# Shaping a Minibinder Against Cryptochrome-1

Cryptochrome-1 is a circadian clock protein of animals. The target sequence used here may represent just one domain of it.

Target: MDYNVKKKHTVHWFRKGLRLHDNPSLREGLVDAKTFRCIFILDPWFAGALNVGINKWRFLLQCLSDLDASLKKLNSRLFVIKGQPAEALPKIFKMWGTTNFTFEEDPEPFGRVRDQNIKVMCREMGISVITHCTHTLYKLDKIININGGKAPMTYNLFHKLLECIEPPEEPVPTIDEDFLGGAVTPIEYDHNDIFGVPTLEELGFIEPNNLIRQNIWKGGETEALVRLQCHLERKEFIATYGKPQMTSHSLLASPTGLAPYLRFGCLSTRLFFSKLNNLYQKVNTKTI

The binder is a 63-residue miniprotein with three helices.

Starting design: MTEKEFVKENKEFFTPSEFLNLLIILAPINPKLLKKFFKLFNEVMEEYEKEVEEELEEEEEEE

Folding the sequences together gives this model.
Amino acid sequence: MDYNVKKKHTVHWFRKGLRLHDNPSLREGLVDAKTFRCIFILDPWFAGALNVGINKWRFLLQCLSDLDASLKKLNSRLFVIKGQPAEALPKIFKMWGTTNFTFEEDPEPFGRVRDQNIKVMCREMGISVITHCTHTLYKLDKIININGGKAPMTYNLFHKLLECIEPPEEPVPTIDEDFLGGAVTPIEYDHNDIFGVPTLEELGFIEPNNLIRQNIWKGGETEALVRLQCHLERKEFIATYGKPQMTSHSLLASPTGLAPYLRFGCLSTRLFFSKLNNLYQKVNTKTI
Amino acid sequence: MTEKEFVKENKEFFTPSEFLNLLIILAPINPKLLKKFFKLFNEVMEEYEKEVEEELEEEEEEE
Repeated sequence: MDYNVKKKHTVHWFRKGLRLHDNPSLREGLVDAKTFRCIFILDPWFAGALNVGINKWRFLLQCLSDLDASLKKLNSRLFVIKGQPAEALPKIFKMWGTTNFTFEEDPEPFGRVRDQNIKVMCREMGISVITHCTHTLYKLDKIININGGKAPMTYNLFHKLLECIEPPEEPVPTIDEDFLGGAVTPIEYDHNDIFGVPTLEELGFIEPNNLIRQNIWKGGETEALVRLQCHLERKEFIATYGKPQMTSHSLLASPTGLAPYLRFGCLSTRLFFSKLNNLYQKVNTKTI
Repeated sequence: MTEKEFVKENKEFFTPSEFLNLLIILAPINPKLLKKFFKLFNEVMEEYEKEVEEELEEEEEEE
């Protein structure tokens, strides 16, 4: 005897955290889902005007294109929504019959206010919300509470914090085809016209001459993981066949560095910590 | 890249919360190097606090 069990229809909202690895909110959203759709909401009002921030926008669009390519391998697509979240989300939820909404929490105070307003709206619409704060290893509130109500402003306080804080959680597995089970993404023939990743020109930017297009910072999760792996392999090789001094200054800011990938969440901070810590332990077991 | 260039670029890239967490990630590398990065964190916090003060002043002037 069949009974009417409400089917799970999930929307995952990408803001930062532009990745499929170590994304626990997305993973929970996919459990027993009948449909799933991953969205990014882009406000064209803030793009293109006065040509401000073209390099950051170029990086972002590359991140979105990489996500879309990764989602295509899962028989899904990225849905880029033009507009503002408070206006766009209710329309999307009605259009797709959404029952579950997932996103990575914003760790910053002002972003938390916006996120709380969205949660209230979802509660009023009967939509279940699942979030995790995974942009950083630890919530700022947790660090502040351990340190007696303030950020650790001295080296001694910071060192004491390190002694007290528990290790971060391990990254969760990457979303792959086996994990999806029977979950599907409905994709219309005109997806690219309505929901495609825009170009810089479509956002109103004027690309300078090709002389300025140095793609030192190719956006996306795929590039982030390649960069991380290359750094880990080089440092492990050097450590295995010699005792070079470990340095981390090239990991973040050099032309091969990781800083923008951490900023946009293309690289998980938990994965970065786990991999770097394991390498550090391997390299320094005899010197510590 | 030099440590000075690192400071400048990462100071512009990360919020205080993000930078503090980055310090935690990098803590195993070297105590002296960690002290240098912590000095950078303090500079970020000072600029953050100044930015908050300026926002409060702008709100008062808009009245």

The site spans several helices and loops of the target, chiefly P107–V113, H135–L162 and T247–Y280. Every structure and binding outcome described here comes from prediction, and none has been measured. Each trial alters the template, meaning the best design so far, and is judged against it.

## The helix 1–2 junction and the middle of helix 3

Trial 1, F13M in helix 1, leaves predicted binding about the same. Methionine gives up the ring's packing against target P260 and R263 but still touches A259 and keeps the backbone hydrogen bond to R263. The ring appears dispensable, though the template stays as it is.

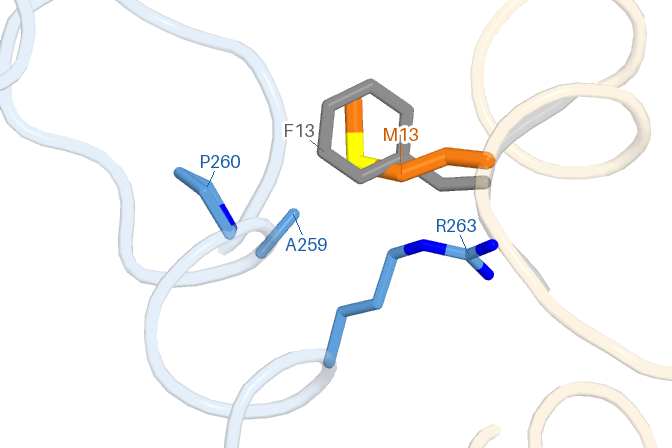
F13M beside target A259, P260 and R263, with the old side chain gray, the new one orange and target residues blue. Dashes in these pictures mark polar contacts in a single prediction; some don't hold up in repeat predictions, and the text doesn't count them.

In trial 2, T15L is predicted to impair binding. This loop threonine touches and hydrogen-bonds to target E108. Leucine has no hydroxyl to offer the carboxylate, a plausible cause, although the variant cannot be placed reliably on the target.

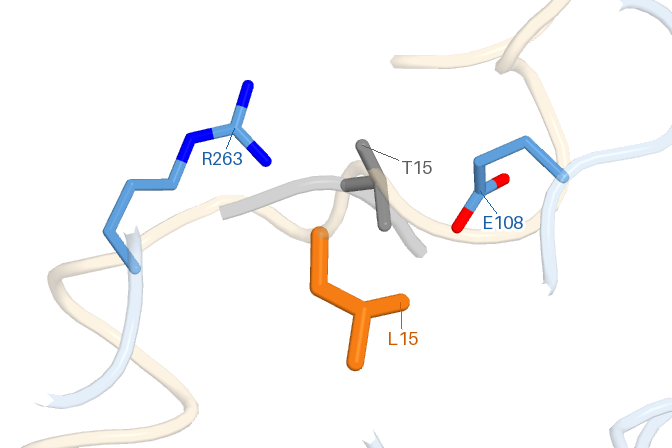
Overlay of T15L near target E108 and R263.

With E49L, trial 3 is predicted to bind much more tightly. The helix 3 glutamate has no stable partner, whereas leucine rests against target I144 and K150, probably covering nonpolar surface that suits a charged group poorly. Binder S17 also gains a backbone hydrogen bond to target E108. E49L enters the template.

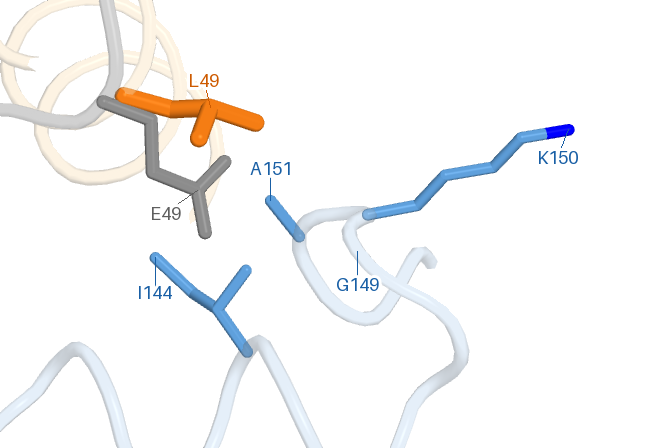
Overlay of E49L near target I144, G149, K150 and A151.

## Helices 1 and 2 and their neighboring loops

Trial 4, N10V in helix 1, is predicted to bind much more weakly. Asparagine only grazes target L252, and valine makes no lasting contact. Farther away, binder P28 loses target F273 and N277, and binder I29 loses target L251. The local contacts do not explain so large an effect.

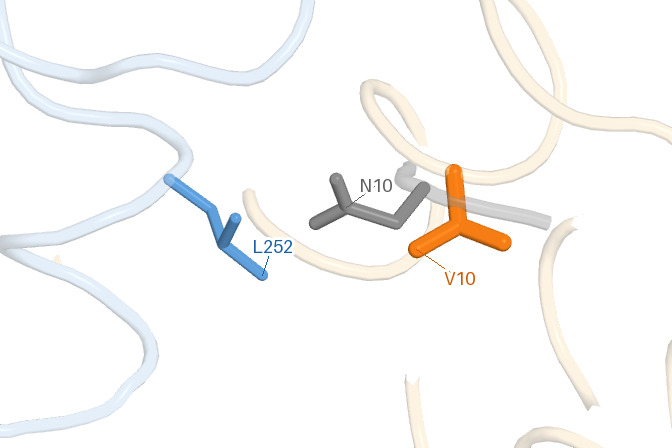
N10V beside target L252.

N21F, in trial 5, is predicted to impair binding severely. From helix 2, the asparagine lies against target T136 and L137 and hydrogen-bonds to the backbone of L137 and Y138. A phenyl ring cannot make these bonds and may be too bulky, but the variant has no dependable pose to inspect.

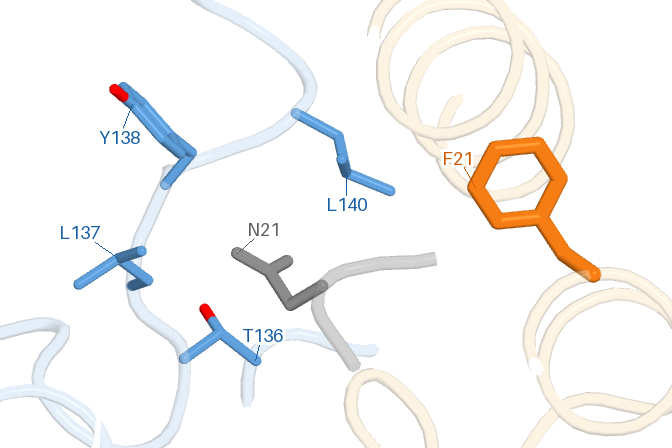
Overlay of N21F near target T136, L137, Y138 and L140.

Trial 6 combines F14W/L33D/N42V and is predicted to bind more weakly. In the loop, tryptophan keeps target A259 and R263 but loses L262. In helix 3, D33 turns a glancing contact with target S248 into hydrogen bonds, while V42 exchanges a hydrogen bond to the target P152 backbone for packing against M153. The binder also shifts, so no single substitution can be blamed. New hydrogen bonds evidently do not guarantee a net gain.

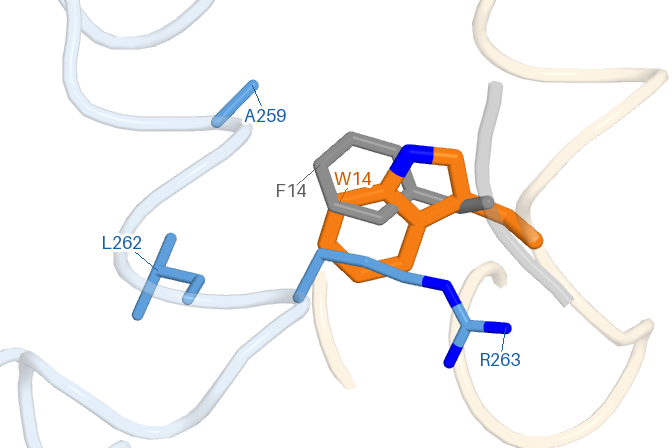
F14W beside target A259, L262 and R263.

Much weaker binding is predicted for N30P in trial 7. The asparagine, in the loop after helix 2, merely brushes target S248, and the variant's placement is uncertain. Since little contact is at stake, proline's restricted backbone may be distorting the turn.

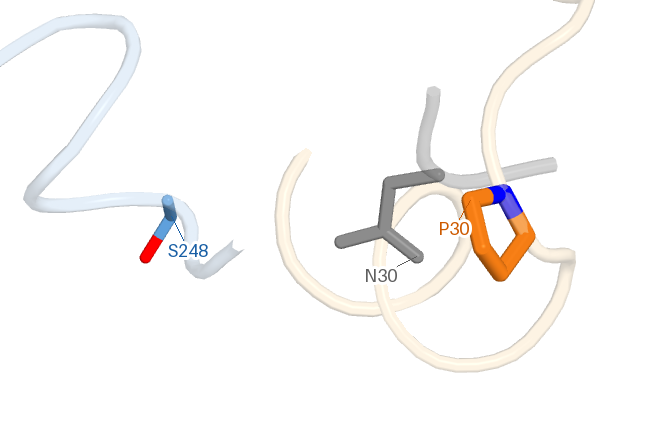
N30P beside target S248.

## The flanking helices, 1 and 3

Trial 8, E46K/L49V/E55Q, is predicted to impair binding greatly. All three helix 3 positions lose some contact. K46 only skims target A151, V49 keeps target I144 but no longer reaches K150, and Q55 keeps target P109 and V113 but loses F110. Thinner packing is a likely cause, though the contributions cannot be separated.

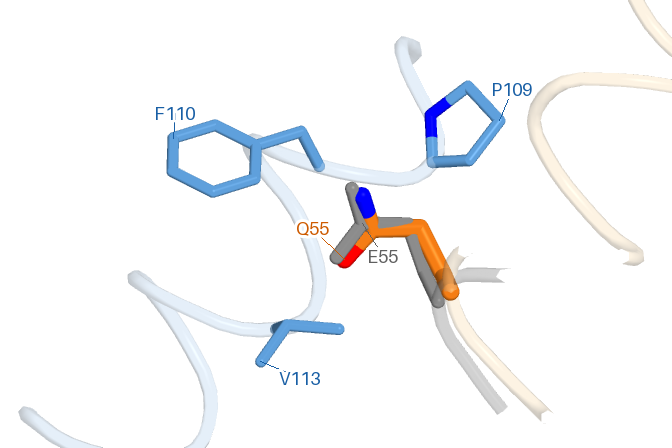
E55Q beside target P109, F110 and V113.

The F6I variant of trial 9 is predicted to bind far more weakly. In helix 1, phenylalanine spans target S248, H249 and L252, while isoleucine reaches only H249. The binder moves, and its S17 loses hydrogen bonds to target E108. The broad ring seems to help seat the whole binder.

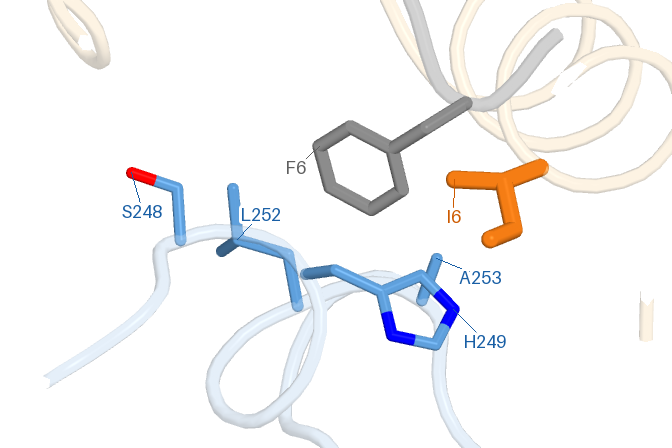
F6I beside target S248, H249, L252 and A253.

In trial 10, F14W/N30Y/E55T is predicted to impair binding sharply. W14 retains the old ring's partners, and Y30 adds packing and hydrogen bonds at target M246 and T247. However, T55 loses target F110, binder N21 loses its bond to target Y138, and binder P28 leaves target F273 and N277. These losses may outweigh the additions.

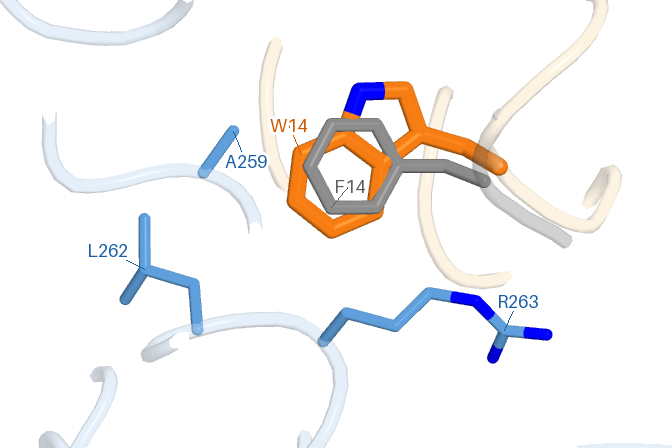
F14W with target A259, L262 and R263.

Trial 11, K35L/L49K/V52W, is predicted to bind much more weakly. In the template, these helix 3 positions meet target Y155, the I144 and K150 pair, and P109, respectively. No trustworthy arrangement emerges for the variant. Lysine may be repelled by target K150, or tryptophan may crowd P109, but neither idea is tested alone.

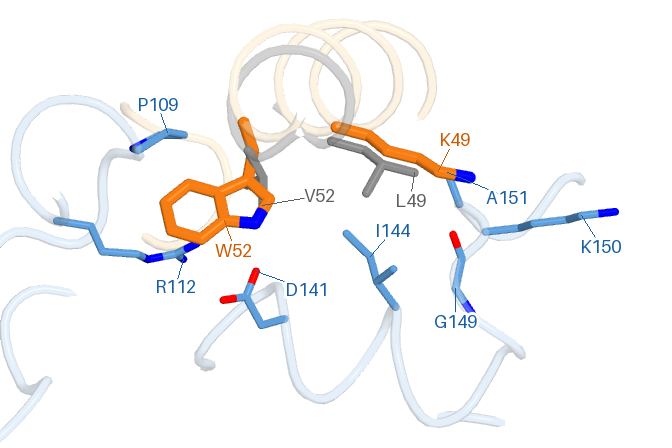
Overlay of L49K and V52W near target P109, D141, I144 and K150.

E55V, in trial 12, is predicted to improve binding. Valine touches the same target residues as glutamate: P109, F110 and V113. All are nonpolar, so the benefit probably comes from covering them with hydrocarbon in place of a charged side chain. E55V joins E49L in the template.

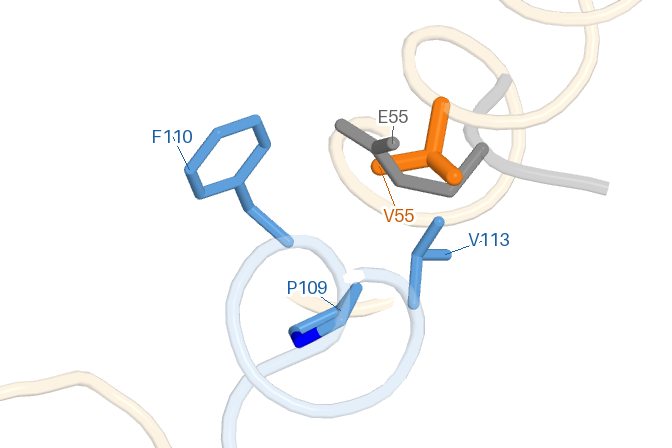
E55V beside target P109, F110 and V113.

Trial 13 introduces N10M/F13M/V52K and is predicted to bind more tightly. M10 settles against target L252 and A259, which asparagine scarcely reaches. M13 keeps target A259 and makes a backbone hydrogen bond to R263, while K52 keeps target P109 and adds a salt bridge to D141. F13M alone makes little difference in trial 1, which points toward the other two substitutions without isolating either. All three are carried forward.

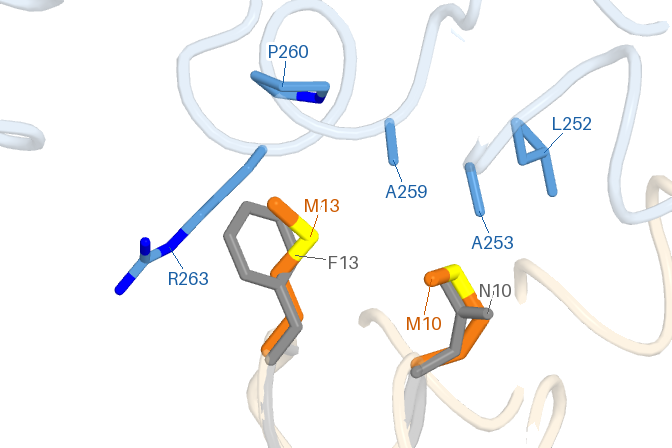
N10M and F13M near target L252, A259, P260 and R263.

## The end of helix 2 and the face of helix 3

For P28I/N42L/K52L, trial 14, weaker binding is predicted. Proline in helix 2 fits against target F273, L276, N277 and Y280, whereas isoleucine keeps only F273 and Y280. L42 trades the hydrogen bond to target P152 for contact with M153, and L52 forfeits the salt bridge to target D141. Added hydrophobicity apparently does not make up for the lost fit and polar pairing.

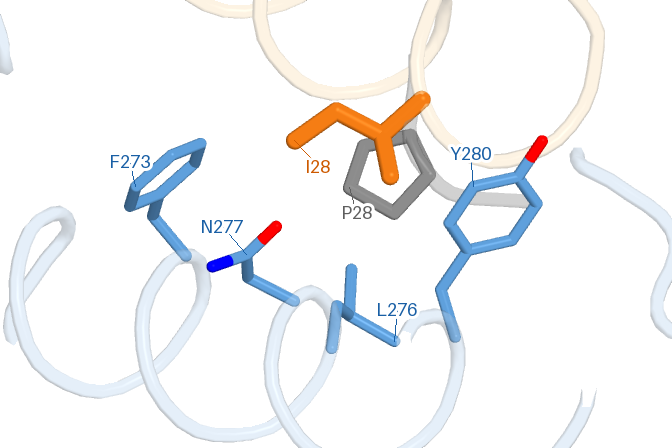
P28I beside target F273, L276, N277 and Y280.

Trial 15, A27M in helix 2, is predicted to bind about as tightly as the template. Alanine has no consistent contact here, and methionine reaches target L162. Meanwhile binder M10 loses target L252 and binder E54 loses target F110, perhaps canceling the gain. The substitution is not kept.

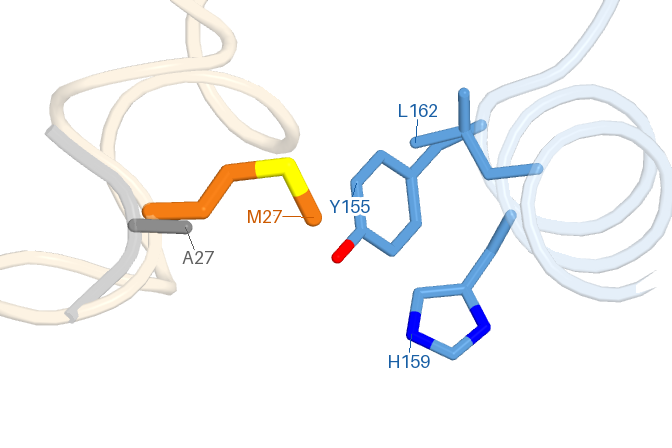
A27M near target Y155, H159 and L162.

In trial 16, M45Q is predicted to impair binding greatly. The helix 3 methionine lies against target I144, A151 and P152, and glutamine loses P152. Binder N21 and N42 find new hydrogen bonds, but N21 loses its bond to the target Y138 backbone. Glutamine is close to methionine in size, so its polar amide probably suits this nonpolar patch poorly.

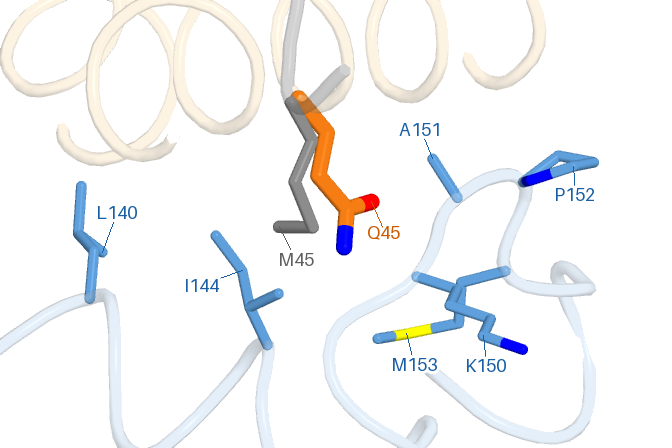
M45Q near target I144, A151, P152 and M153.

## The whole interface

The best design is that of trial 13. It carries N10M/F13M/E49L/V52K/E55V and is predicted to bind much more tightly than the starting design, with a confidently modelled interface.

Final design: MTEKEFVKEMKEMFTPSEFLNLLIILAPINPKLLKKFFKLFNEVMEEYLKEKEEVLEEEEEEE

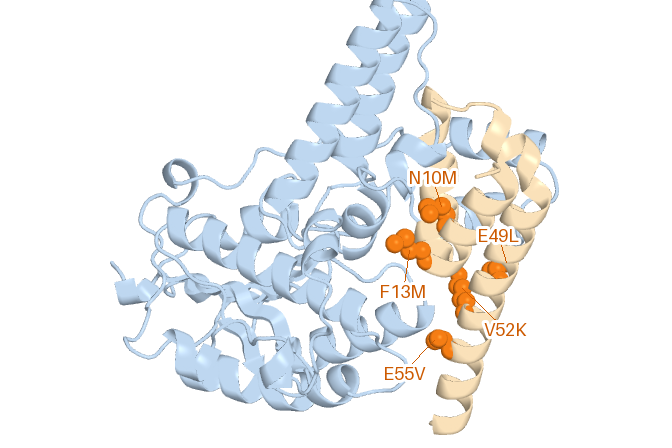
The final complex, with the target pale blue, the binder pale orange and side chains that differ from the start as orange spheres.

The predictions favor nonpolar side chains where helix 3 meets nonpolar target surface: M45 and L49 against target I144 and A151, and V55 against target P109, F110 and V113. Single substitutions support each choice. In helix 1, they favor an aromatic ring at position 6, beside target H249 and L252, while position 13 accepts phenylalanine or methionine. Binder M10 and K52, the latter paired with target D141, are supported only as part of a combination.

The favored design also keeps small polar residues where the target offers hydrogen bonds, notably T15 for target E108 and N21 for the backbone of target L137 and Y138. Binder F14, P28 and N42 seem worth retaining, although they change only alongside other positions. Binder I25, F38 and Y48 make broad modelled contacts but remain untested.

The predictions argue against bulky hydrophobic residues at binder positions 15 and 21, a polar amide at 45, isoleucine at 6, valine at 10 and proline at 30. They also suggest judging each new contact by what the rest of the interface loses when it forms.